The target is a carrier domain-containing protein from Phytohabitans rumicis.

Target sequence: MQMADDLRHAGWPAREDIIAILAEVGQRPPELVSERIDSLELARLVYEMEYRYDVHLDLTDERLVQMSTVGGAADVVRAARAAADG

Starting binder sequence: SEAQKEKNANIARFAERLKDLVKHRANQVKRAIPELTEDIAKQIEDAKNEAFDEFEKVKKKHATSDASLEDIFKELEQLYIVFDKKVQKIKDDN

Structure prediction before any mutation:
């Protein structure tokens, strides 16, 4: 009866979740996704996070630097989710 | 239509993310110029405002358009690339 949305609650997003979005946006296999994220890829990623998952990200200079890598982007999104937990 | 309203909202959301990147990049370039003059700062601000105006033109052009969301996003991305090249040149020249 209830919708199971627990996938997003179990440490989401992991690196592979970020890679999957970037692979889809860039129309390439996940194994070809670069660890570095350029500015336009980042804009697409943030758009998808807000649109698909209702995750709001204020893009400060510090976050933009952190989100220049896949690992950093996963960290920023997880931190933003934890901070929004009120 | 409701579908067009939702599409327009998504265009606006993506454009706002690009505006955030434009602001960040403009500030980055200003900070990277050791002796920033008022004239150079104005050139950077003008490039930023031109990009904002171009984003708004694209939003208005597609308010009733049948173009796909992907094609519209690519159009907006090209406007960012044009802006980025302008401010990179200002940085390189100074």

All structures and binding effects described here are predicted by computer, not measured.

Trial 1 pits R13H with E77K against the starting design, the first incumbent, and predicted binding strongly favors the incumbent. On binder helix 1, H13 trades arginine's salt bridge with target E50 for a hydrogen bond and packs on target Y47. On helix 3, K77 replaces a salt bridge to target R44 with a nearby like charge. Two attractive charge pairs disappear and a repulsive one appears, which probably explains the loss.

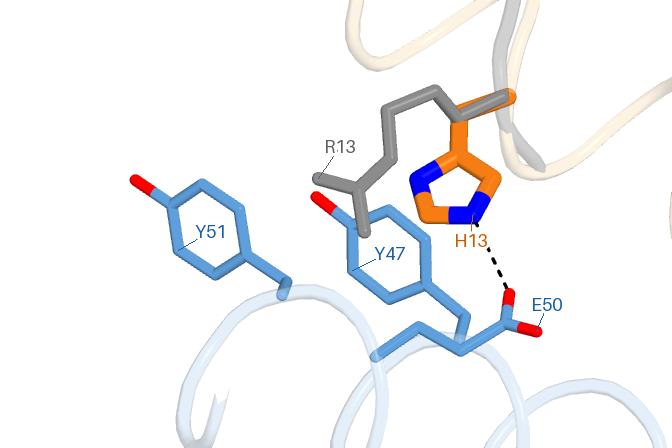
R13H near target Y47, E50 and Y51, with the old side chain in gray, the new one in orange and target residues in blue. These views use one predicted model apiece and draw its polar contacts as dashes; some don't hold up in repeat predictions, and the text doesn't count them.

Trial 2 sets E6V with L21H against the incumbent, and its modelled binding is far inferior. Binder E6 only grazes target Y51, and valine makes no lasting contact. L21 rests on target S39, A43 and L64, whereas histidine reaches only L42 and A43. A polar ring may be a poor substitute for leucine on this largely nonpolar patch.

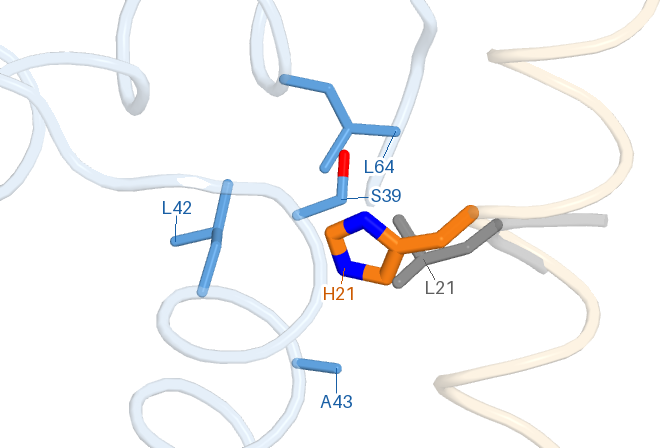
L21H with target S39, L42, A43 and L64.

In trial 3, the combination of N10Y and E70R is predicted to hurt binding badly. Y10 lies against target Y47 and Y51, just as asparagine does, so the larger ring finds no new partner. R70, on helix 3, gives up glutamate's salt bridge with target R44 and makes no steady contact, so the charge reversal is the more visible suspect.

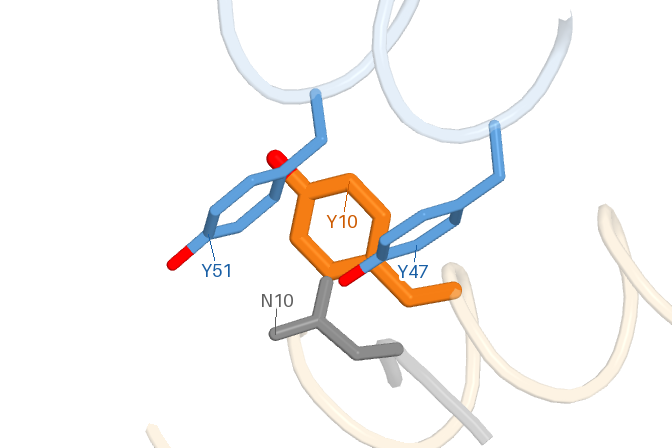
N10Y with target Y47 and Y51.

In trial 4, the R13N and Y80G variant is expected to bind much worse. N13 loses the salt bridge with target E50 and merely brushes Y47. G80 removes the ring that covers target S39 and L40, and glycine also tends to destabilize a helix. Small gains by binder L18 and L21 apparently cannot repay these losses.

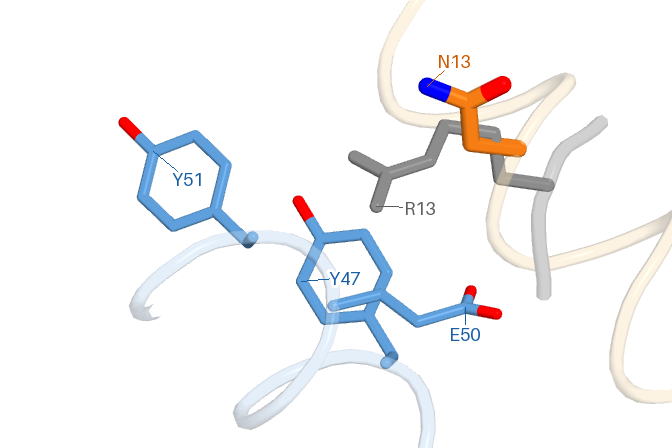
R13N with target Y47, E50 and Y51.

Trial 5 tests F14Y with D20P, and the computed interaction gains strength over the incumbent. Y14 keeps phenylalanine's packing on target A43, R44 and Y47 and adds a hydrogen bond to R44. Binder D20 hardly reaches L59, in a target loop, but proline packs against it. Proline usually strains a helix, yet here its nonpolar ring may suit the leucine. Either mutation could supply the gain, which comes despite the loss of binder R31's salt bridge to target D61. Both are carried forward.

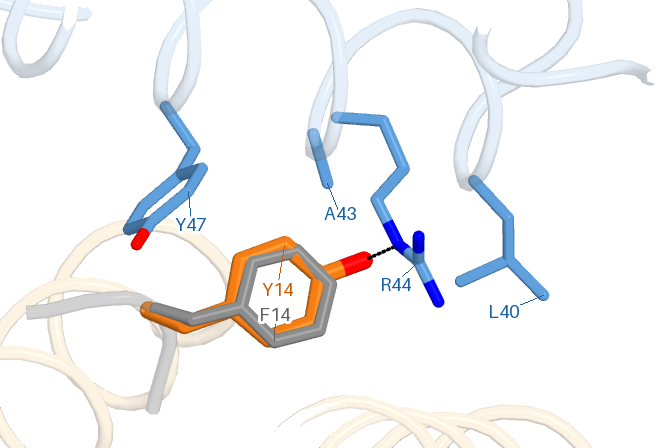
F14Y with target L40, A43, R44 and Y47.

In trial 6, E6F with Y80H appears to compromise predicted binding. F6 packs on target Y51, which glutamate only grazes. H80 preserves the incumbent's hydrogen bond to target S39 and its contact with L40, but no longer packs on S39. Tyrosine's broader coverage may be worth more than a new contact at the edge of the interface.

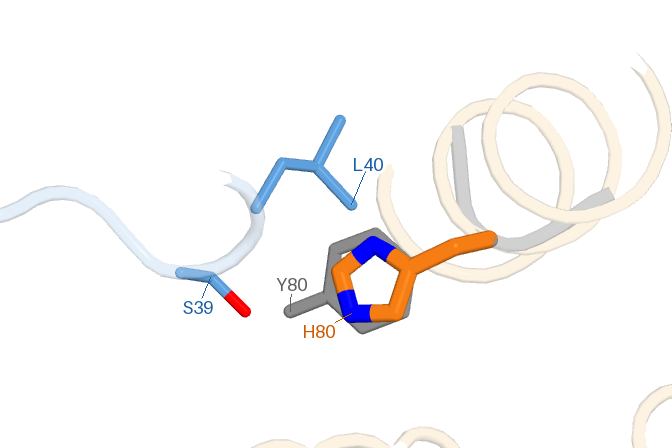
Y80H with target S39 and L40.

Trial 7 compares Y14K and E77R with the incumbent, which has a large advantage in predicted binding. K14 retains only target Y47 among the tyrosine's partners, and R77 puts a positive charge beside target R44 in place of a salt bridge. The binder shifts its pose, and its R13 loses hold of target Y47 and E50. As in trial 1, crowding R44 with like charge looks costly.

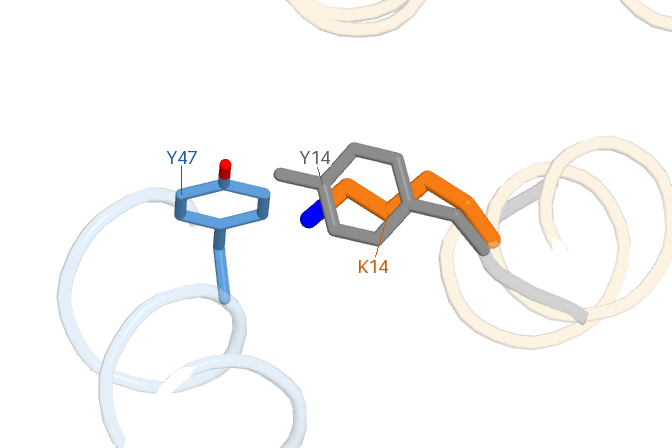
Y14K with target Y47, the old binder laid onto the new pose.

Trial 8 sets P20E with F73I against the incumbent, and its computed binding proves far inferior. E20 still touches target L59, and I73 still touches target R44 and Y47, but binder Y14, N27 and Y80 lose their hydrogen bonds to target R44, D61 and S39, respectively. Keeping the same neighbors need not mean keeping the fit: a charged group may suit leucine poorly, and a branched side chain lacks phenylalanine's flat face.

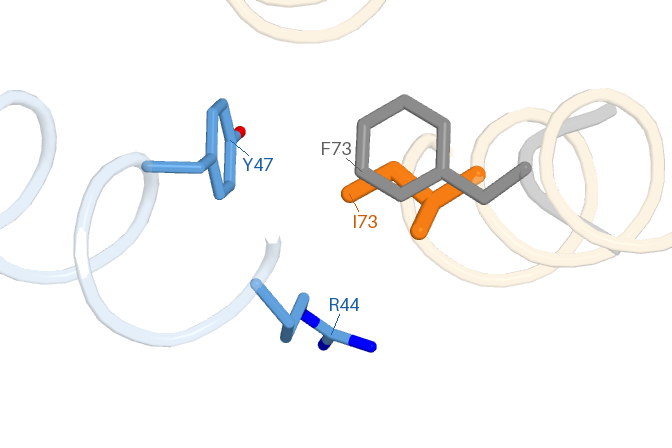
F73I with target R44 and Y47.

In trial 9, the P20G and E70W change is predicted to hurt binding severely. G20 has no side chain to offer target L59 and probably loosens helix 1. W70 abandons the salt bridge with target R44 and settles on target V25 and Q27. That new packing seems too little to offset the two lost contacts.

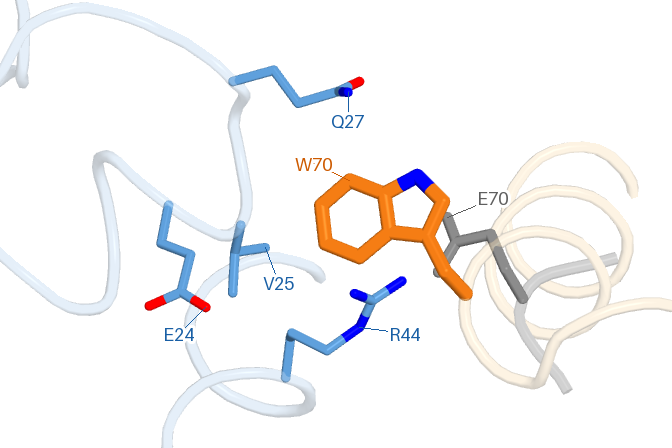
E70W with target E24, V25, Q27 and R44.

In trial 10, the E70D and E77Q variant is modelled to bind worse. The shorter D70 scarcely reaches target R44, while neutral Q77 keeps its contact with target L40 but cannot form a salt bridge. Binder Y14 also loses its hydrogen bond to R44. Stripping this arginine of all three polar partners at once is a plausible cause.

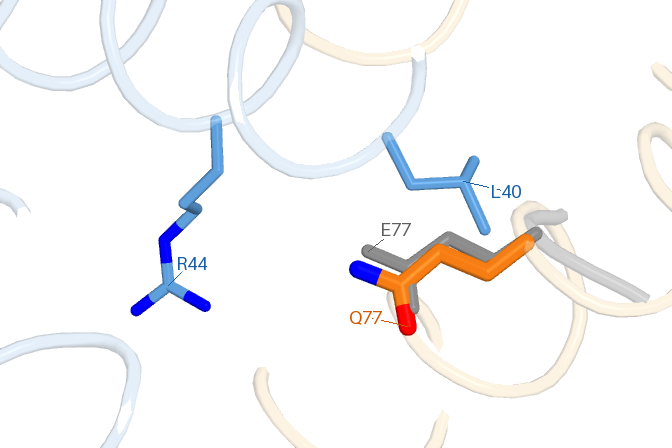
E77Q with target L40 and R44.

Trial 11 introduces H24L with E77N, and the predicted interaction is stronger than the incumbent's. L24, on helix 1, gives up histidine's hydrogen bond to target D61 but packs on D61, L64 and now V65, a nonpolar surface that should suit leucine. N77 stays on target L40 without the salt bridge to R44, and binder Y14 loses its hydrogen bond, so neither is indispensable. Binder L18 and L21 gain contacts with target A43 and S39. The credit cannot be divided, and both mutations join the incumbent.

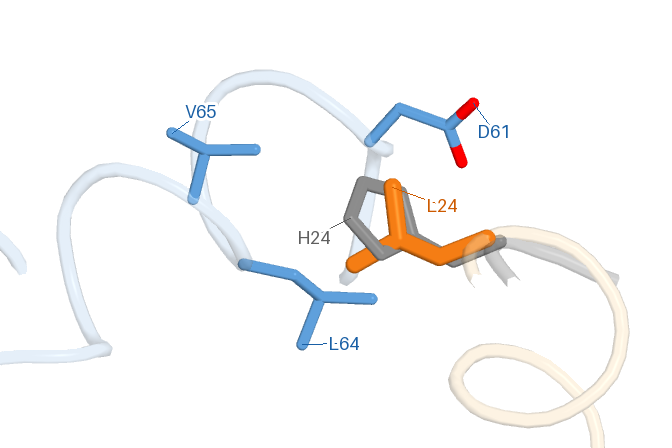
H24L with target D61, L64 and V65.

In trial 12, R17L with I81V appears neutral for predicted binding, and the incumbent stays. L17 loses the salt bridge with target E50 but keeps arginine's packing on V46 and Y47, while the smaller V81 almost leaves target L40. The tie suggests that much of R17's value lies in its long hydrocarbon stem, which leucine can imitate.

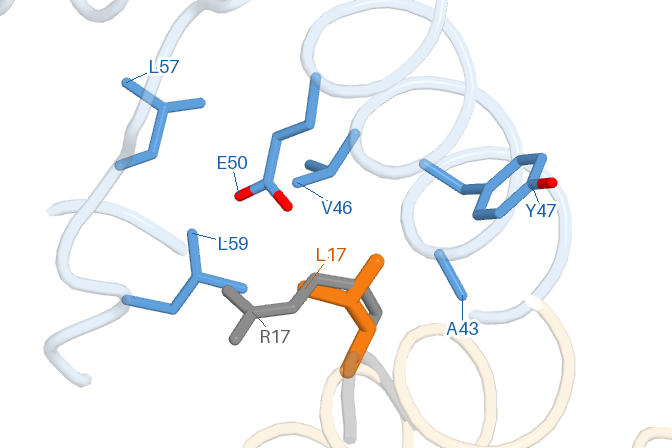
R17L with target A43, V46, Y47, E50, L57 and L59.

Trial 13 matches P20F and L24V against the incumbent, and modelled binding favors the incumbent by a wide margin. F20 spreads from target L59 onto T60 and L64, but V24 keeps only L64, losing D61 and V65. Binder R13, L18 and N27 also lose contacts. Valine may be too short, or the bulky ring may unsettle helix 1.

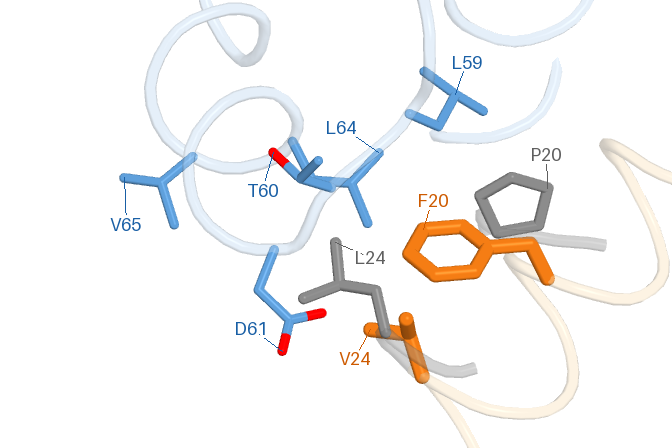
P20F and L24V with target L59, T60, D61, L64 and V65.

Trial 14 sets P20L with L24R against the incumbent, and predicted binding is far inferior. L20 adds target L64 to its contact with L59. R24 lies on target L64 and V65 but loses D61, forming no salt bridge despite their opposite charges. The same three binder residues lose contacts as in trial 13, hinting that proline and leucine together help seat the helix.

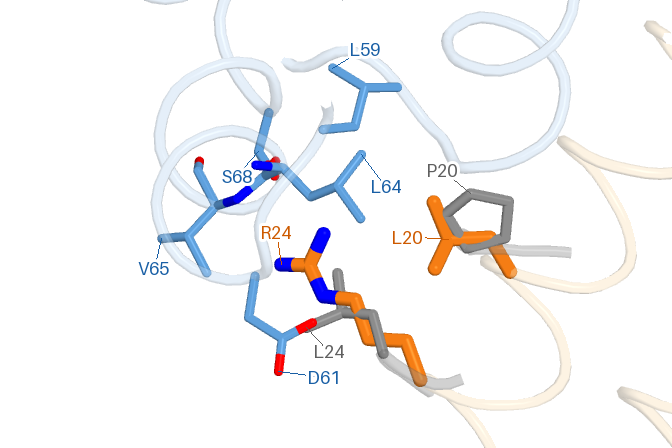
L24R and P20L with target L59, D61, L64, V65 and S68.

In trial 15, the L24H and E70D change hurts computed binding. H24 recovers its hydrogen bond to target D61 and gives up V65, while D70 this time holds the salt bridge with target R44. The result fits a preference for nonpolar packing at binder position 24, although the shorter acid may share the blame.

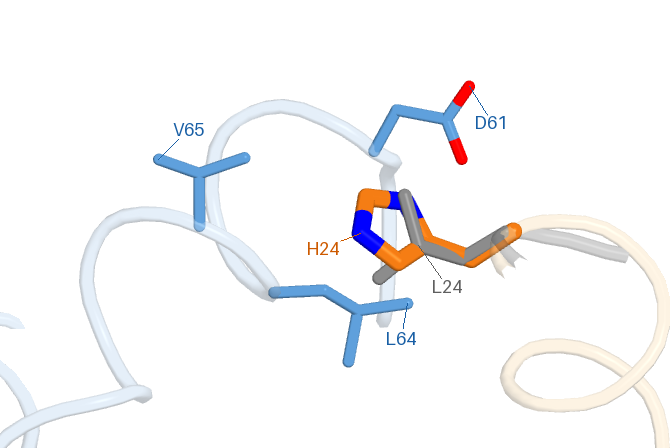
L24H with target D61, L64 and V65.

In trial 16, the N10H and E70F variant is predicted to bind much worse. H10 keeps asparagine's packing on target Y47 and Y51 and adds a hydrogen bond to Y47. F70 loses the salt bridge with target R44 and finds no stable partner, and binder N27 lets go of target D61. Losing the acid at position 70 again seems the likelier cause.

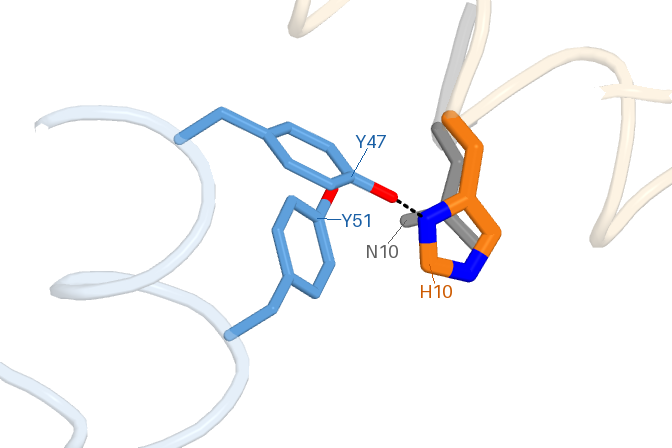
N10H with target Y47 and Y51.

Trial 17 tests R17N with F73D, and the computed interaction loses a great deal of strength. In the incumbent, R17 packs on target V46 and Y47 and pairs with E50, while F73 covers target R44 and Y47. The variant cannot be placed reliably on the target, so its contacts are unknown. Short polar side chains may remove too much of the packing around Y47.

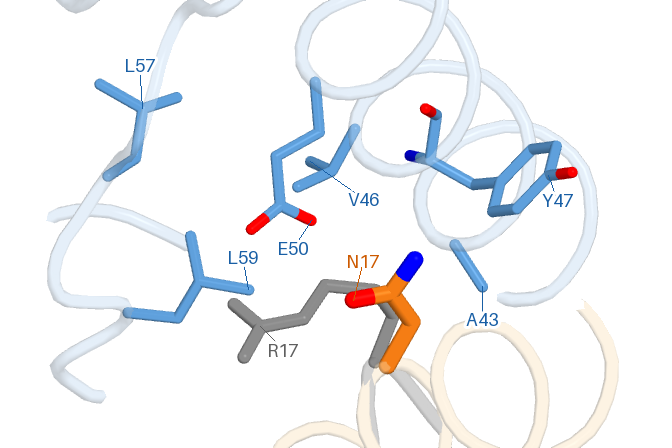
R17N with target A43, V46, Y47, E50, L57 and L59, the variant laid onto the earlier design's pose.

In trial 18, R17A with L24E appears to compromise predicted binding heavily. A17 touches target A43 and V46 but loses Y47 and the salt bridge with E50; unlike leucine, it is probably too small to replace arginine's stem. E24 keeps only its packing on target L64 and brings a negative charge close to D61, where repulsion is likely.

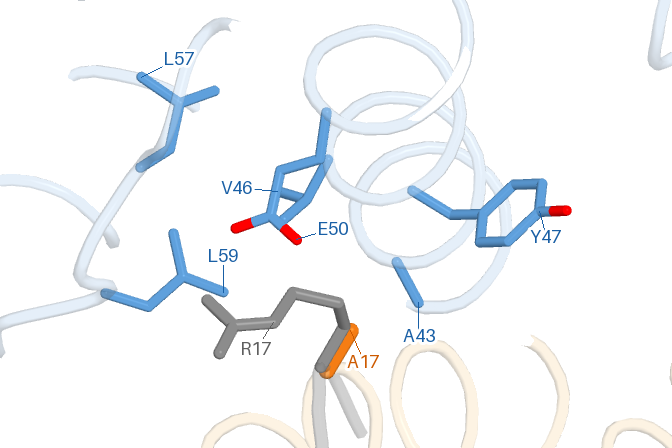
R17A with target A43, V46, Y47, E50, L57 and L59.

Trial 19 compares Y14F and E70D with the incumbent, and the predicted binding advantage goes to the incumbent by far. F14 keeps tyrosine's packing on target A43, R44 and Y47, and D70 keeps the salt bridge with R44. Further away, binder L21, L24 and N27 lose contacts with target S39, V65 and D61, respectively. The mutated residues' own contacts do not explain so large a drop.

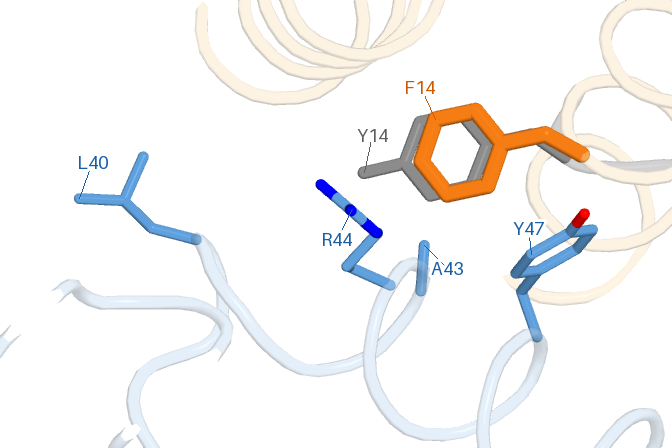
Y14F with target L40, A43, R44 and Y47.

The best design overall is the one from trial 11, carrying F14Y, D20P, H24L and E77N. Its interface is modelled with confidence, and it is predicted to bind far better than the starting design.

Final binder sequence: SEAQKEKNANIARYAERLKPLVKLRANQVKRAIPELTEDIAKQIEDAKNEAFDEFEKVKKKHATSDASLEDIFKELNQLYIVFDKKVQKIKDDN

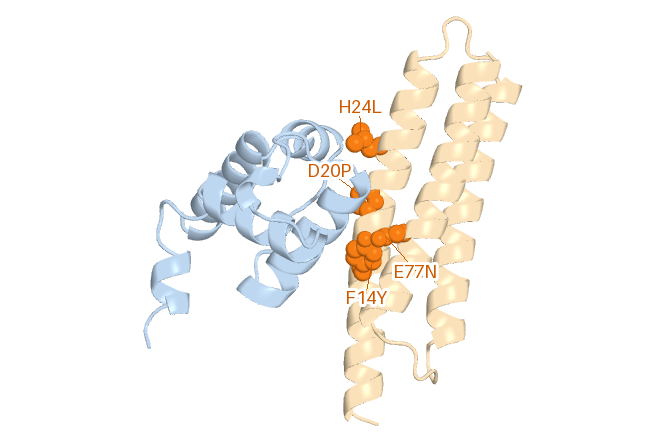
The final complex, with the target in pale blue, the binder in pale orange and the side chains that differ from the start as orange spheres.

Because every trial changes two residues, preferences at single positions remain inferences. The predictions favor a binder that covers the target helix running from S39 to Y51 with substantial side chains: tyrosine at binder position 14 and phenylalanine at 73 around target R44 and Y47, and tyrosine at 80 over target S39 and L40. Position 17 seems to need enough hydrocarbon to cover target V46 and Y47, from either arginine or leucine. Against target L59, L64 and V65, the predictions favor nonpolar residues of modest size, with proline at binder position 20 and leucines at 21 and 24.

Among the polar positions, they favor keeping arginine at 13 and glutamate at 70, the partner of target R44, while 77 can be a neutral asparagine. They disfavor positive charge near target R44, negative charge near target D61, and small or polar replacements for the main packing residues. An added contact is not enough to improve predicted binding when established ones are lost along with it.